Mutating a minibinder against a Flavobacterium DUF1896 protein

The target was a DUF1896 family protein from an unclassified Flavobacterium.

Target sequence: MNNNELSYYRLALLSFLKDNHPDLFSDGDFVSERVELAIATYADCRKDGFDHSQAEALANTNLFNGLQFSKYNTLKKIIWEEFEQEIDNDILTTDLLPQCDEIFSQYELTDEFSYTAEFDQLYKELTGSVLIWMENEF

Starting minibinder: MTKEEIERLIEERMLLALEELLELVRRYENGEISKEEARREAKAFYASFRINLPAYKAIARENGVELNTPTAREIYRRIYALVMALLR

This is the structural model for those sequences.
């Protein structure tokens, strides 16, 4: 196993997860599984005769599969857009995200979910949940 | 990892992509492949590069590394220019 490839894919995934999926950032088993998948994908593609850029593209696709929809960033955007908070939205988003798990669980959050009509419904439900939370906590 | 090590890692990935593209250009200019073959390969290269570039940007952003170093910006500009020239 090439140490540069291990370092690269691990760095790429962790960098993405920190911004988009902070809950998965700390999940060492998840991270290791995805990095190993990406490395294996790259190696298999090269054995099959694909150039580096093509092999890396497929490895990145597998590395990030199912992660393009960010629950964290969706909730953060709602807080910013609908409630205009003056405090660091990261702190509030982190506190509220577990409170929204039931709402998120009602949808299949595919990589294309934000382009679906169901996203509009999710957005409204999340907005209502944040409003209720704020009224009960303040 | 240090910021300098992370910069070098990203630059190495982008340089490898540029080297592949330069080899494609060489094959076309030497008559080893047709214009149509060169266009097809340039399209495939660019599709892959567009998938890979966001990963480079995410690493840079998260680690406080600038992708606008002279080296990284020059590699990106050359890749874009060469692809567009081959697609013409």
């Amino acid at each position: 196993m090439n140490n540069n490839e291990l370092s690269y894919y691990r760095l790429a995934l962790l960098s993405f997860l920190k911004d988009n999926h902070p809950d998965l950032f700390s999940d060492g088993d998840f991270v290791s599984e995805r990095v190993e998948l990406a490395i294996a994908t790259y190696a298999d593609c090269r054995k099959d005769g694909f150039d580096h850029s093509q092999a890396e593209a497929l490895a990145n696709t597998n590395l990030f599969n199912g992660l393009q929809f960010s629950k964290y960033n969706t909730l953060k955007k709602i807080i910013w857009e609908e409630f205009e908070q003056e405090i660091d939205n990261d702190i509030l988003t982190t506190d509220l995200l577990p409170q929204c798990d039931e709402i998120f669980s009602q949808y299949e959050l595919t990589d294309e979910f934000s382009y679906t009509a169901e996203f509009d419904q999710l957005y409204k439900e999340l907005t209502g949940s944040v409003l209720i939370w704020m009224e009960n906590e303040f | 990892m240090t910021k300098e090590e992370i910069e070098r890692l990203i630059e190495e990935r982008m340089l490898l992509a540029l080297e592949e593209l330069l080899e494609l250009v060489r094959r076309y200019e030497n008559g080893e492949i047709s214009k149509e073959e060169a266009r097809r390969e340039a399209k495939a290269f660019y599709a892959s590069f567009r998938i890979n570039l966001p990963a480079y940007k995410a690493i840079a952003r998260e680690n406080g590394v600038e992708l606008n170093t002279p080296t990284a910006r020059e590699i990106y500009r050359r890749i874009y220019a060469l692809v567009m020239a081959l697609l013409r």

All structures and outcomes below were computed, and none was confirmed by experiment.

L16G was predicted to render the binder less potent than the starting design. Leu16, in the binder's first helix, had rested against target His52, whereas glycine made no lasting contact. Binder Ile6 and Phe45 also lost their contacts with target Leu11 and Ser53. Glycine probably cost both nonpolar surface and helix stability.

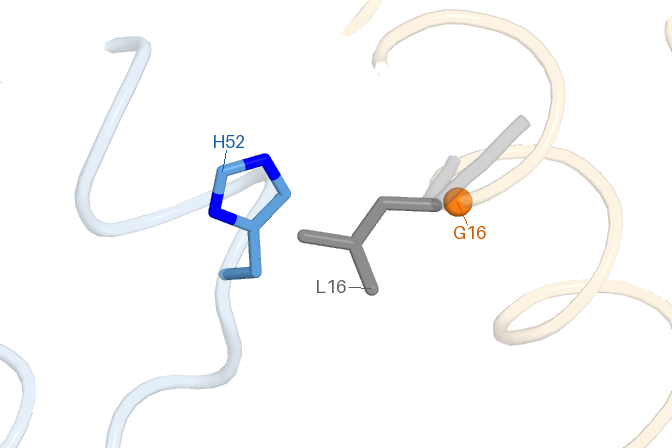
L16G beside target His52, with the old side chain in gray, the new one in orange and target residues in blue. Throughout, dashed lines are the polar contacts of just the one model drawn; the text goes by what most predictions agree on, which may be fewer bonds.

The E20Q variant was a drop, with weaker predicted binding. Glu20, also in the first helix, had lain against target Asp51 and His52, hydrogen bonding to Ser53 and the backbone of His52 and Ser53. Glutamine removed a negative charge near Asp51, which might seem helpful, but the variant could not be placed reliably on the target.

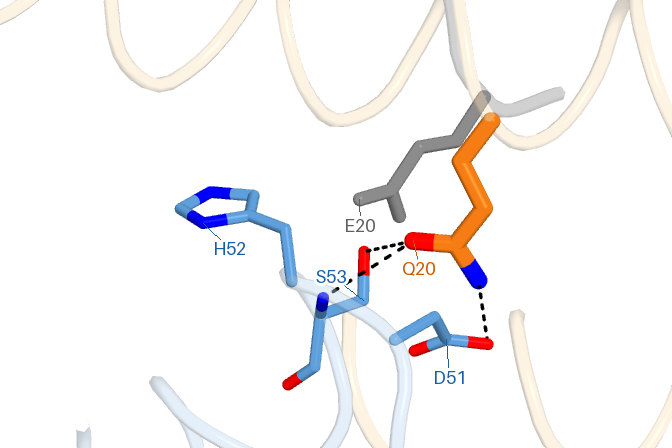
E20Q with target Asp51, His52 and Ser53.

Carrying I51T, the binder was predicted to be much weaker than the current lead, still the starting design. Ile51, in the second helix, had covered target Ala57, and with threonine no dependable complex emerged. A smaller, more polar side chain may be a poor partner for alanine's methyl group.

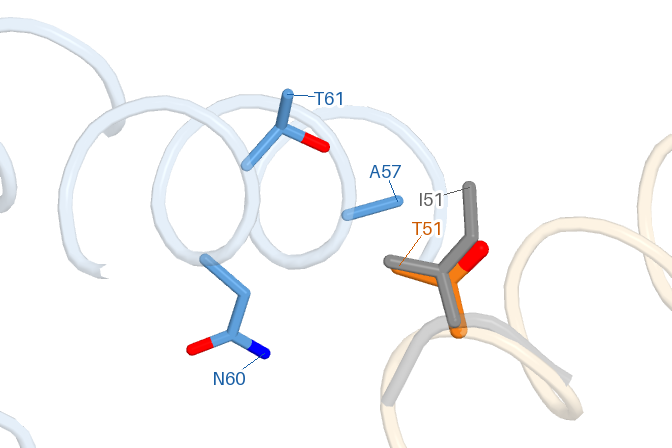
I51T, overlaid on the earlier design's pose, with target Ala57, Asn60 and Thr61.

E20D rendered the binder far more potent in the predictions, and this variant became the current lead. Asp20 kept all of glutamate's contacts and still sat near the like charge of target Asp51. Elsewhere, binder Glu12 gained a hydrogen bond to target Asn4, while binder Tyr56 stopped lying against target Glu56. These changes hardly explain so large a gain, although a shorter side chain may fit the site with less strain.

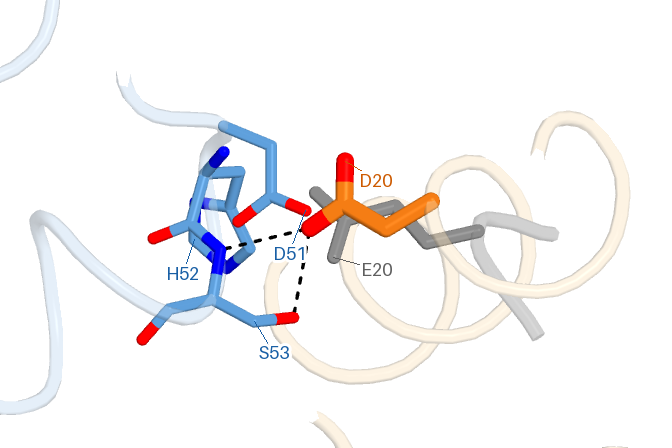
E20D with target Asp51, His52 and Ser53.

The variant combining D20E and Y56F was a drop, predicted to bind far worse. No reliable binding arrangement was found. Restoring glutamate undid the previous gain, and phenylalanine removed the hydroxyl from Tyr56, a second-helix residue that had leaned on target Tyr8. The starting design had formed a defined interface despite Glu20, so the hydroxyl may matter too, but Y56F was never tested on the Asp20 lead by itself.

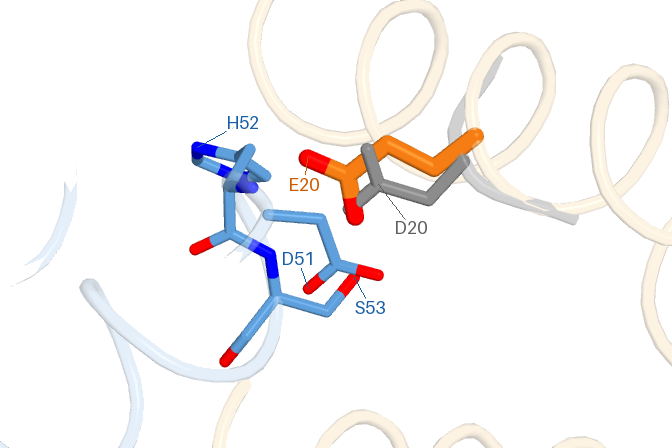
D20E, overlaid on the earlier design's pose, with target Asp51, His52 and Ser53.

Carrying A44E, the binder was expected to be no different from the current lead, which was retained. Neither alanine nor glutamate at this second-helix position engaged the target consistently, so the new charge apparently had no partner. Binder Arg13 gained a hydrogen bond to target Tyr9, while binder Glu12 lost its bond to Asn4.

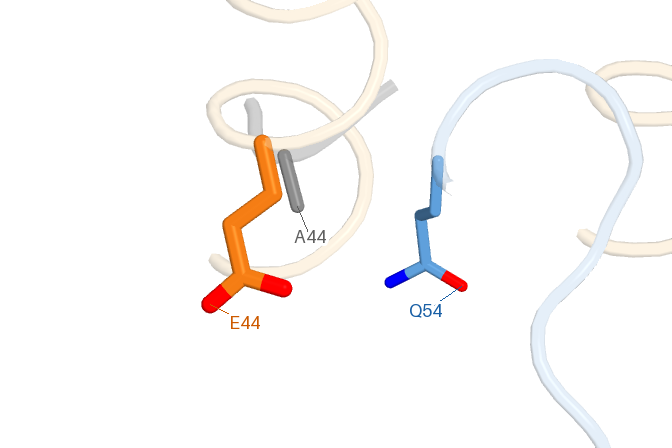
A44E with target Gln54.

L16G, now made on the Asp20 lead, was again predicted to render the binder less potent. Glycine only grazed target His52, where leucine had made firm contact. The Glu12 bond to target Asn4 disappeared, and new contacts from binder Arg13 to target Tyr9 and binder Tyr56 to target Glu56 evidently did not compensate.

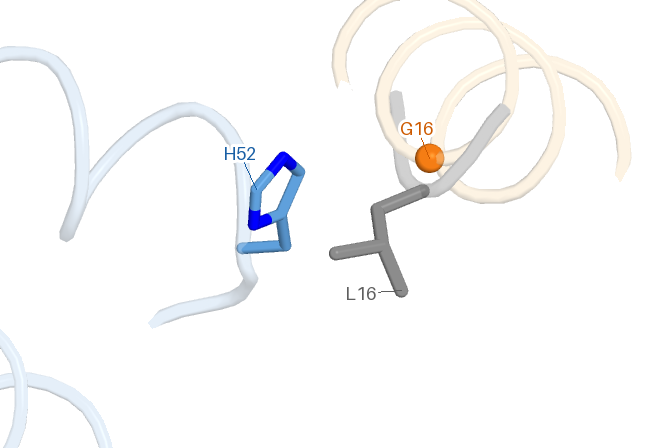
L16G with target His52.

The variant combining A55V and E62N was a keeper, predicted to bind better, and became the current lead. Both positions lie in the second helix. Ala55 had touched only target Phe64, while the larger valine also reached Tyr8, Ala12 and Asn60. Glu62 had lain against target Ser15 and Lys18, near the like charge of Asp19. Asparagine gave up Lys18, kept Ser15 and hydrogen bonded to Asp19. Elsewhere, binder Leu9 gained contact with target Asn4, while binder Ile6 and Asn63 lost their links to Leu11 and Ser15. Fuller packing and relief of repulsion are both plausible causes, but neither mutation was tested alone.

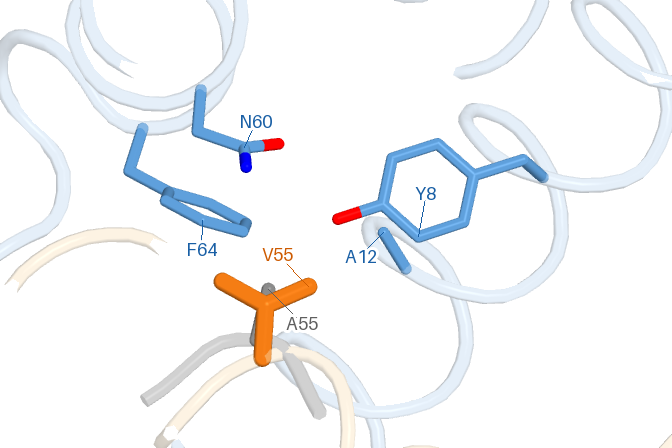
A55V with target Tyr8, Ala12, Asn60 and Phe64.

Carrying M1F, the binder was predicted to be weaker than the current lead. Met1, at the binder's nonhelical tip, had brushed target Ser7 and Leu11. Phenylalanine settled against Ser7, but binder Leu9 lost Asn4 and Ser7, and Glu12 lost its hydrogen bond to Asn4. The bulky ring may have displaced the start of the first helix.

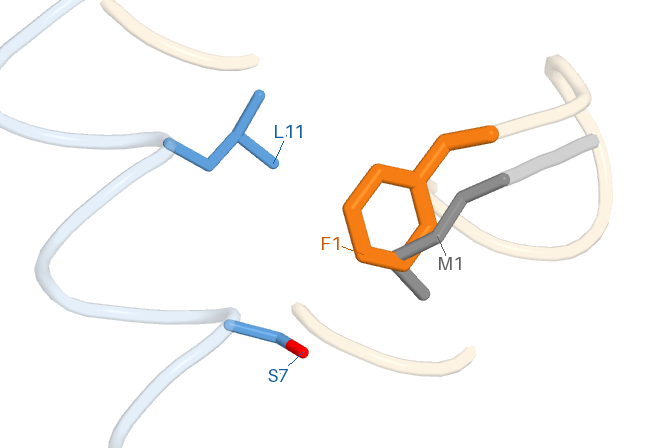
M1F with target Ser7 and Leu11.

A58L left the binder about equally potent in the predictions and was not adopted. Ala58, in the second helix, had only skimmed target Ser15. Leucine pressed against Ser15 and Phe16, and binder Arg13 gained a hydrogen bond to target Tyr9. However, binder Val55 lost target Tyr8 and Ala12, so the gains and losses may have cancelled.

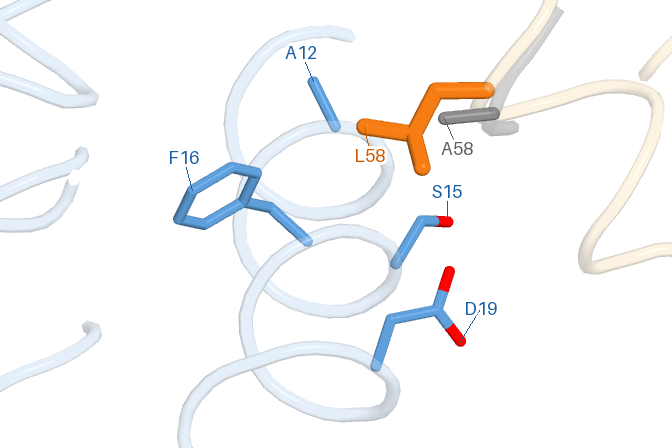
A58L with target Ala12, Ser15, Phe16 and Asp19.

The A17S variant showed no predicted gain or loss and was set aside. Alanine and serine at this first-helix position both made only glancing contact with target His52 and Ser53, and the hydroxyl found no hydrogen bond. Binder Ile6 regained target Leu11 without evident benefit.

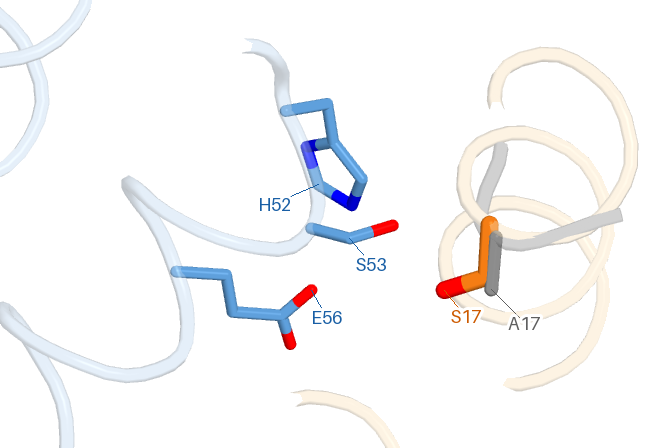
A17S with target His52, Ser53 and Glu56.

Carrying A44E, this time alongside Val55 and Asn62, the binder was again predicted to match the current lead, which stayed in place. Alanine had made no lasting contact, and glutamate merely brushed target Gln54, consistent with a position at the edge of the interface.

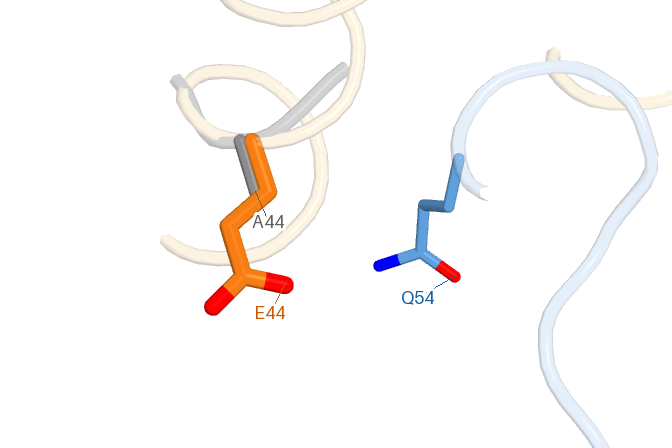
A44E with target Gln54.

D20S was predicted to leave the binder as potent as the current lead, so Asp20 stayed. Serine touched target Asp51 but lost aspartate's hydrogen bonds to His52 and Ser53, while binder Ser48 gained contact with target Gln54. Shedding the repulsion from Asp51 may have offset the lost bonds. Across glutamate, glutamine, aspartate and serine, short length seemed to matter more than charge.

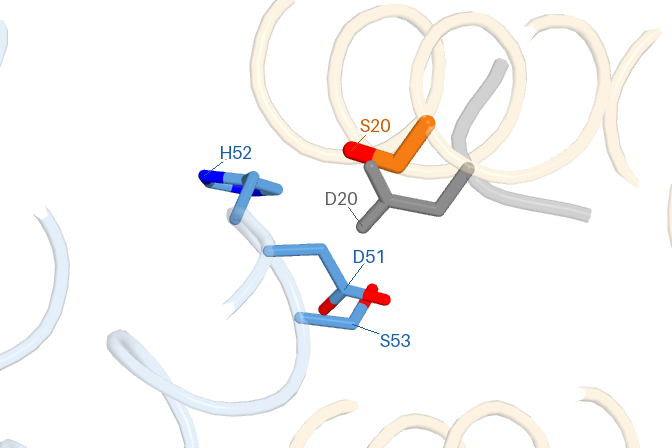
D20S with target Asp51, His52 and Ser53.

The F45H variant brought neither gain nor loss in predicted binding and was not kept. Phe45, in the second helix, had rested on target Ser53, whereas histidine hydrogen bonded to Asp51. Binder Ser48 also picked up target Gln54. A polar contact apparently substituted for a nonpolar one at little cost.

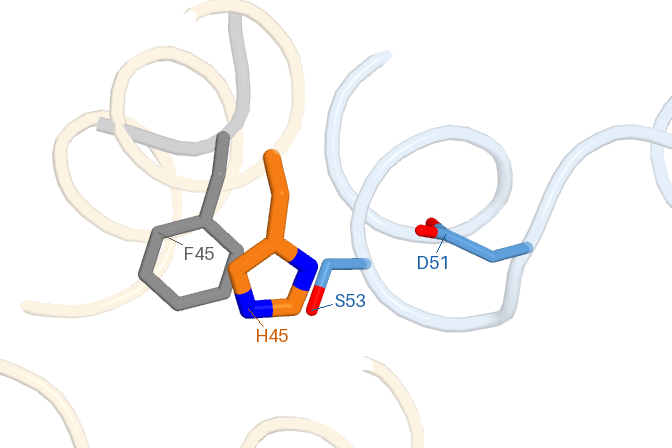
F45H with target Asp51 and Ser53.

Carrying A58S, the binder was expected to be no different from the current lead, so Ala58 remained. Alanine had skimmed target Ser15, and serine made similarly faint contact with Ser15, Phe16 and Asp19. With leucine also neutral, this position appeared tolerant of both size and polarity.

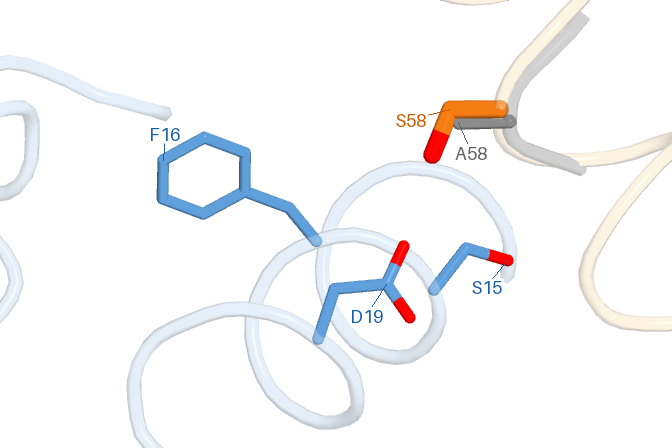
A58S with target Ser15, Phe16 and Asp19.

M14P and A17S together were predicted to render the binder far less potent, and no trustworthy complex was obtained. Met14 had made no lasting target contact, and Ala17 had only grazed target His52 and Ser53. Because A17S alone was neutral on the same lead, proline was the likely cause. It cannot donate a backbone hydrogen bond and probably distorted the first helix beside binder Arg13, which formed salt bridges with target Glu5 and Glu56.

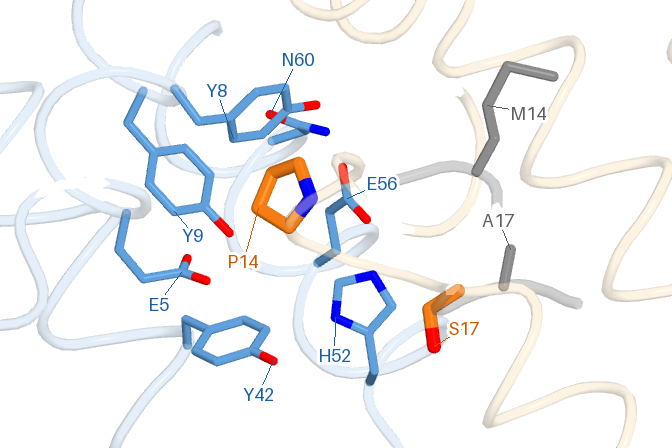
M14P and A17S, overlaid on the earlier design's pose, with target Glu5, Tyr8, Tyr9, Tyr42, His52, Glu56 and Asn60.

The best design overall carried E20D, A55V and E62N, and was predicted to bind far better than the starting design.

Final minibinder: MTKEEIERLIEERMLLALEDLLELVRRYENGEISKEEARREAKAFYASFRINLPVYKAIARNNGVELNTPTAREIYRRIYALVMALLR

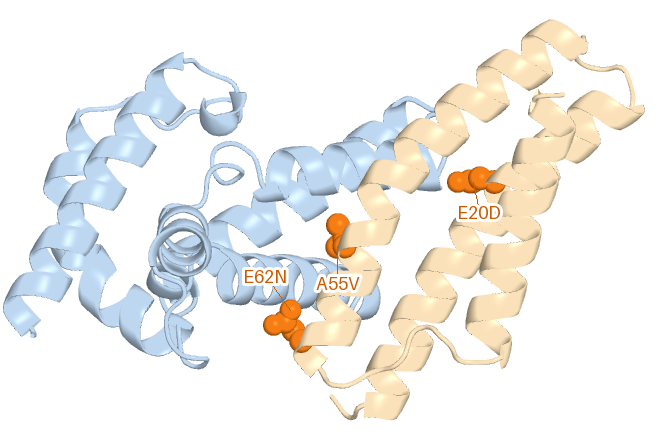
The final complex, with the target in pale blue, the binder in pale orange and the side chains that differ from the start as orange spheres.

Against this target, the predictions favor a binder with two intact helices and well-fitted nonpolar side chains: Leu16 against target His52, Ile51 over Ala57, and Val55, Tyr56 and Ile59 around target Tyr8, with Val55 also reaching Ala12 and Phe64. At binder position 20 they favor a short polar residue, aspartate or serine, beside target Asp51 to Ser53. Near target Asp19, neutral Asn62 was favored over glutamate, though only in combination with Val55.

The final model also held polar links that were never mutated: binder Glu12 to target Asn4, Arg13 to Glu5 and Glu56, Asn52 to Asn60, and Arg61 to Asp19. Binder positions 17, 44, 45 and 58 tolerated the substitutions tried but offered no gain. The predictions argue against glycine at 16, proline at 14, longer side chains at 20, threonine at 51, phenylalanine at the amino terminus and, less certainly, loss of the Tyr56 hydroxyl.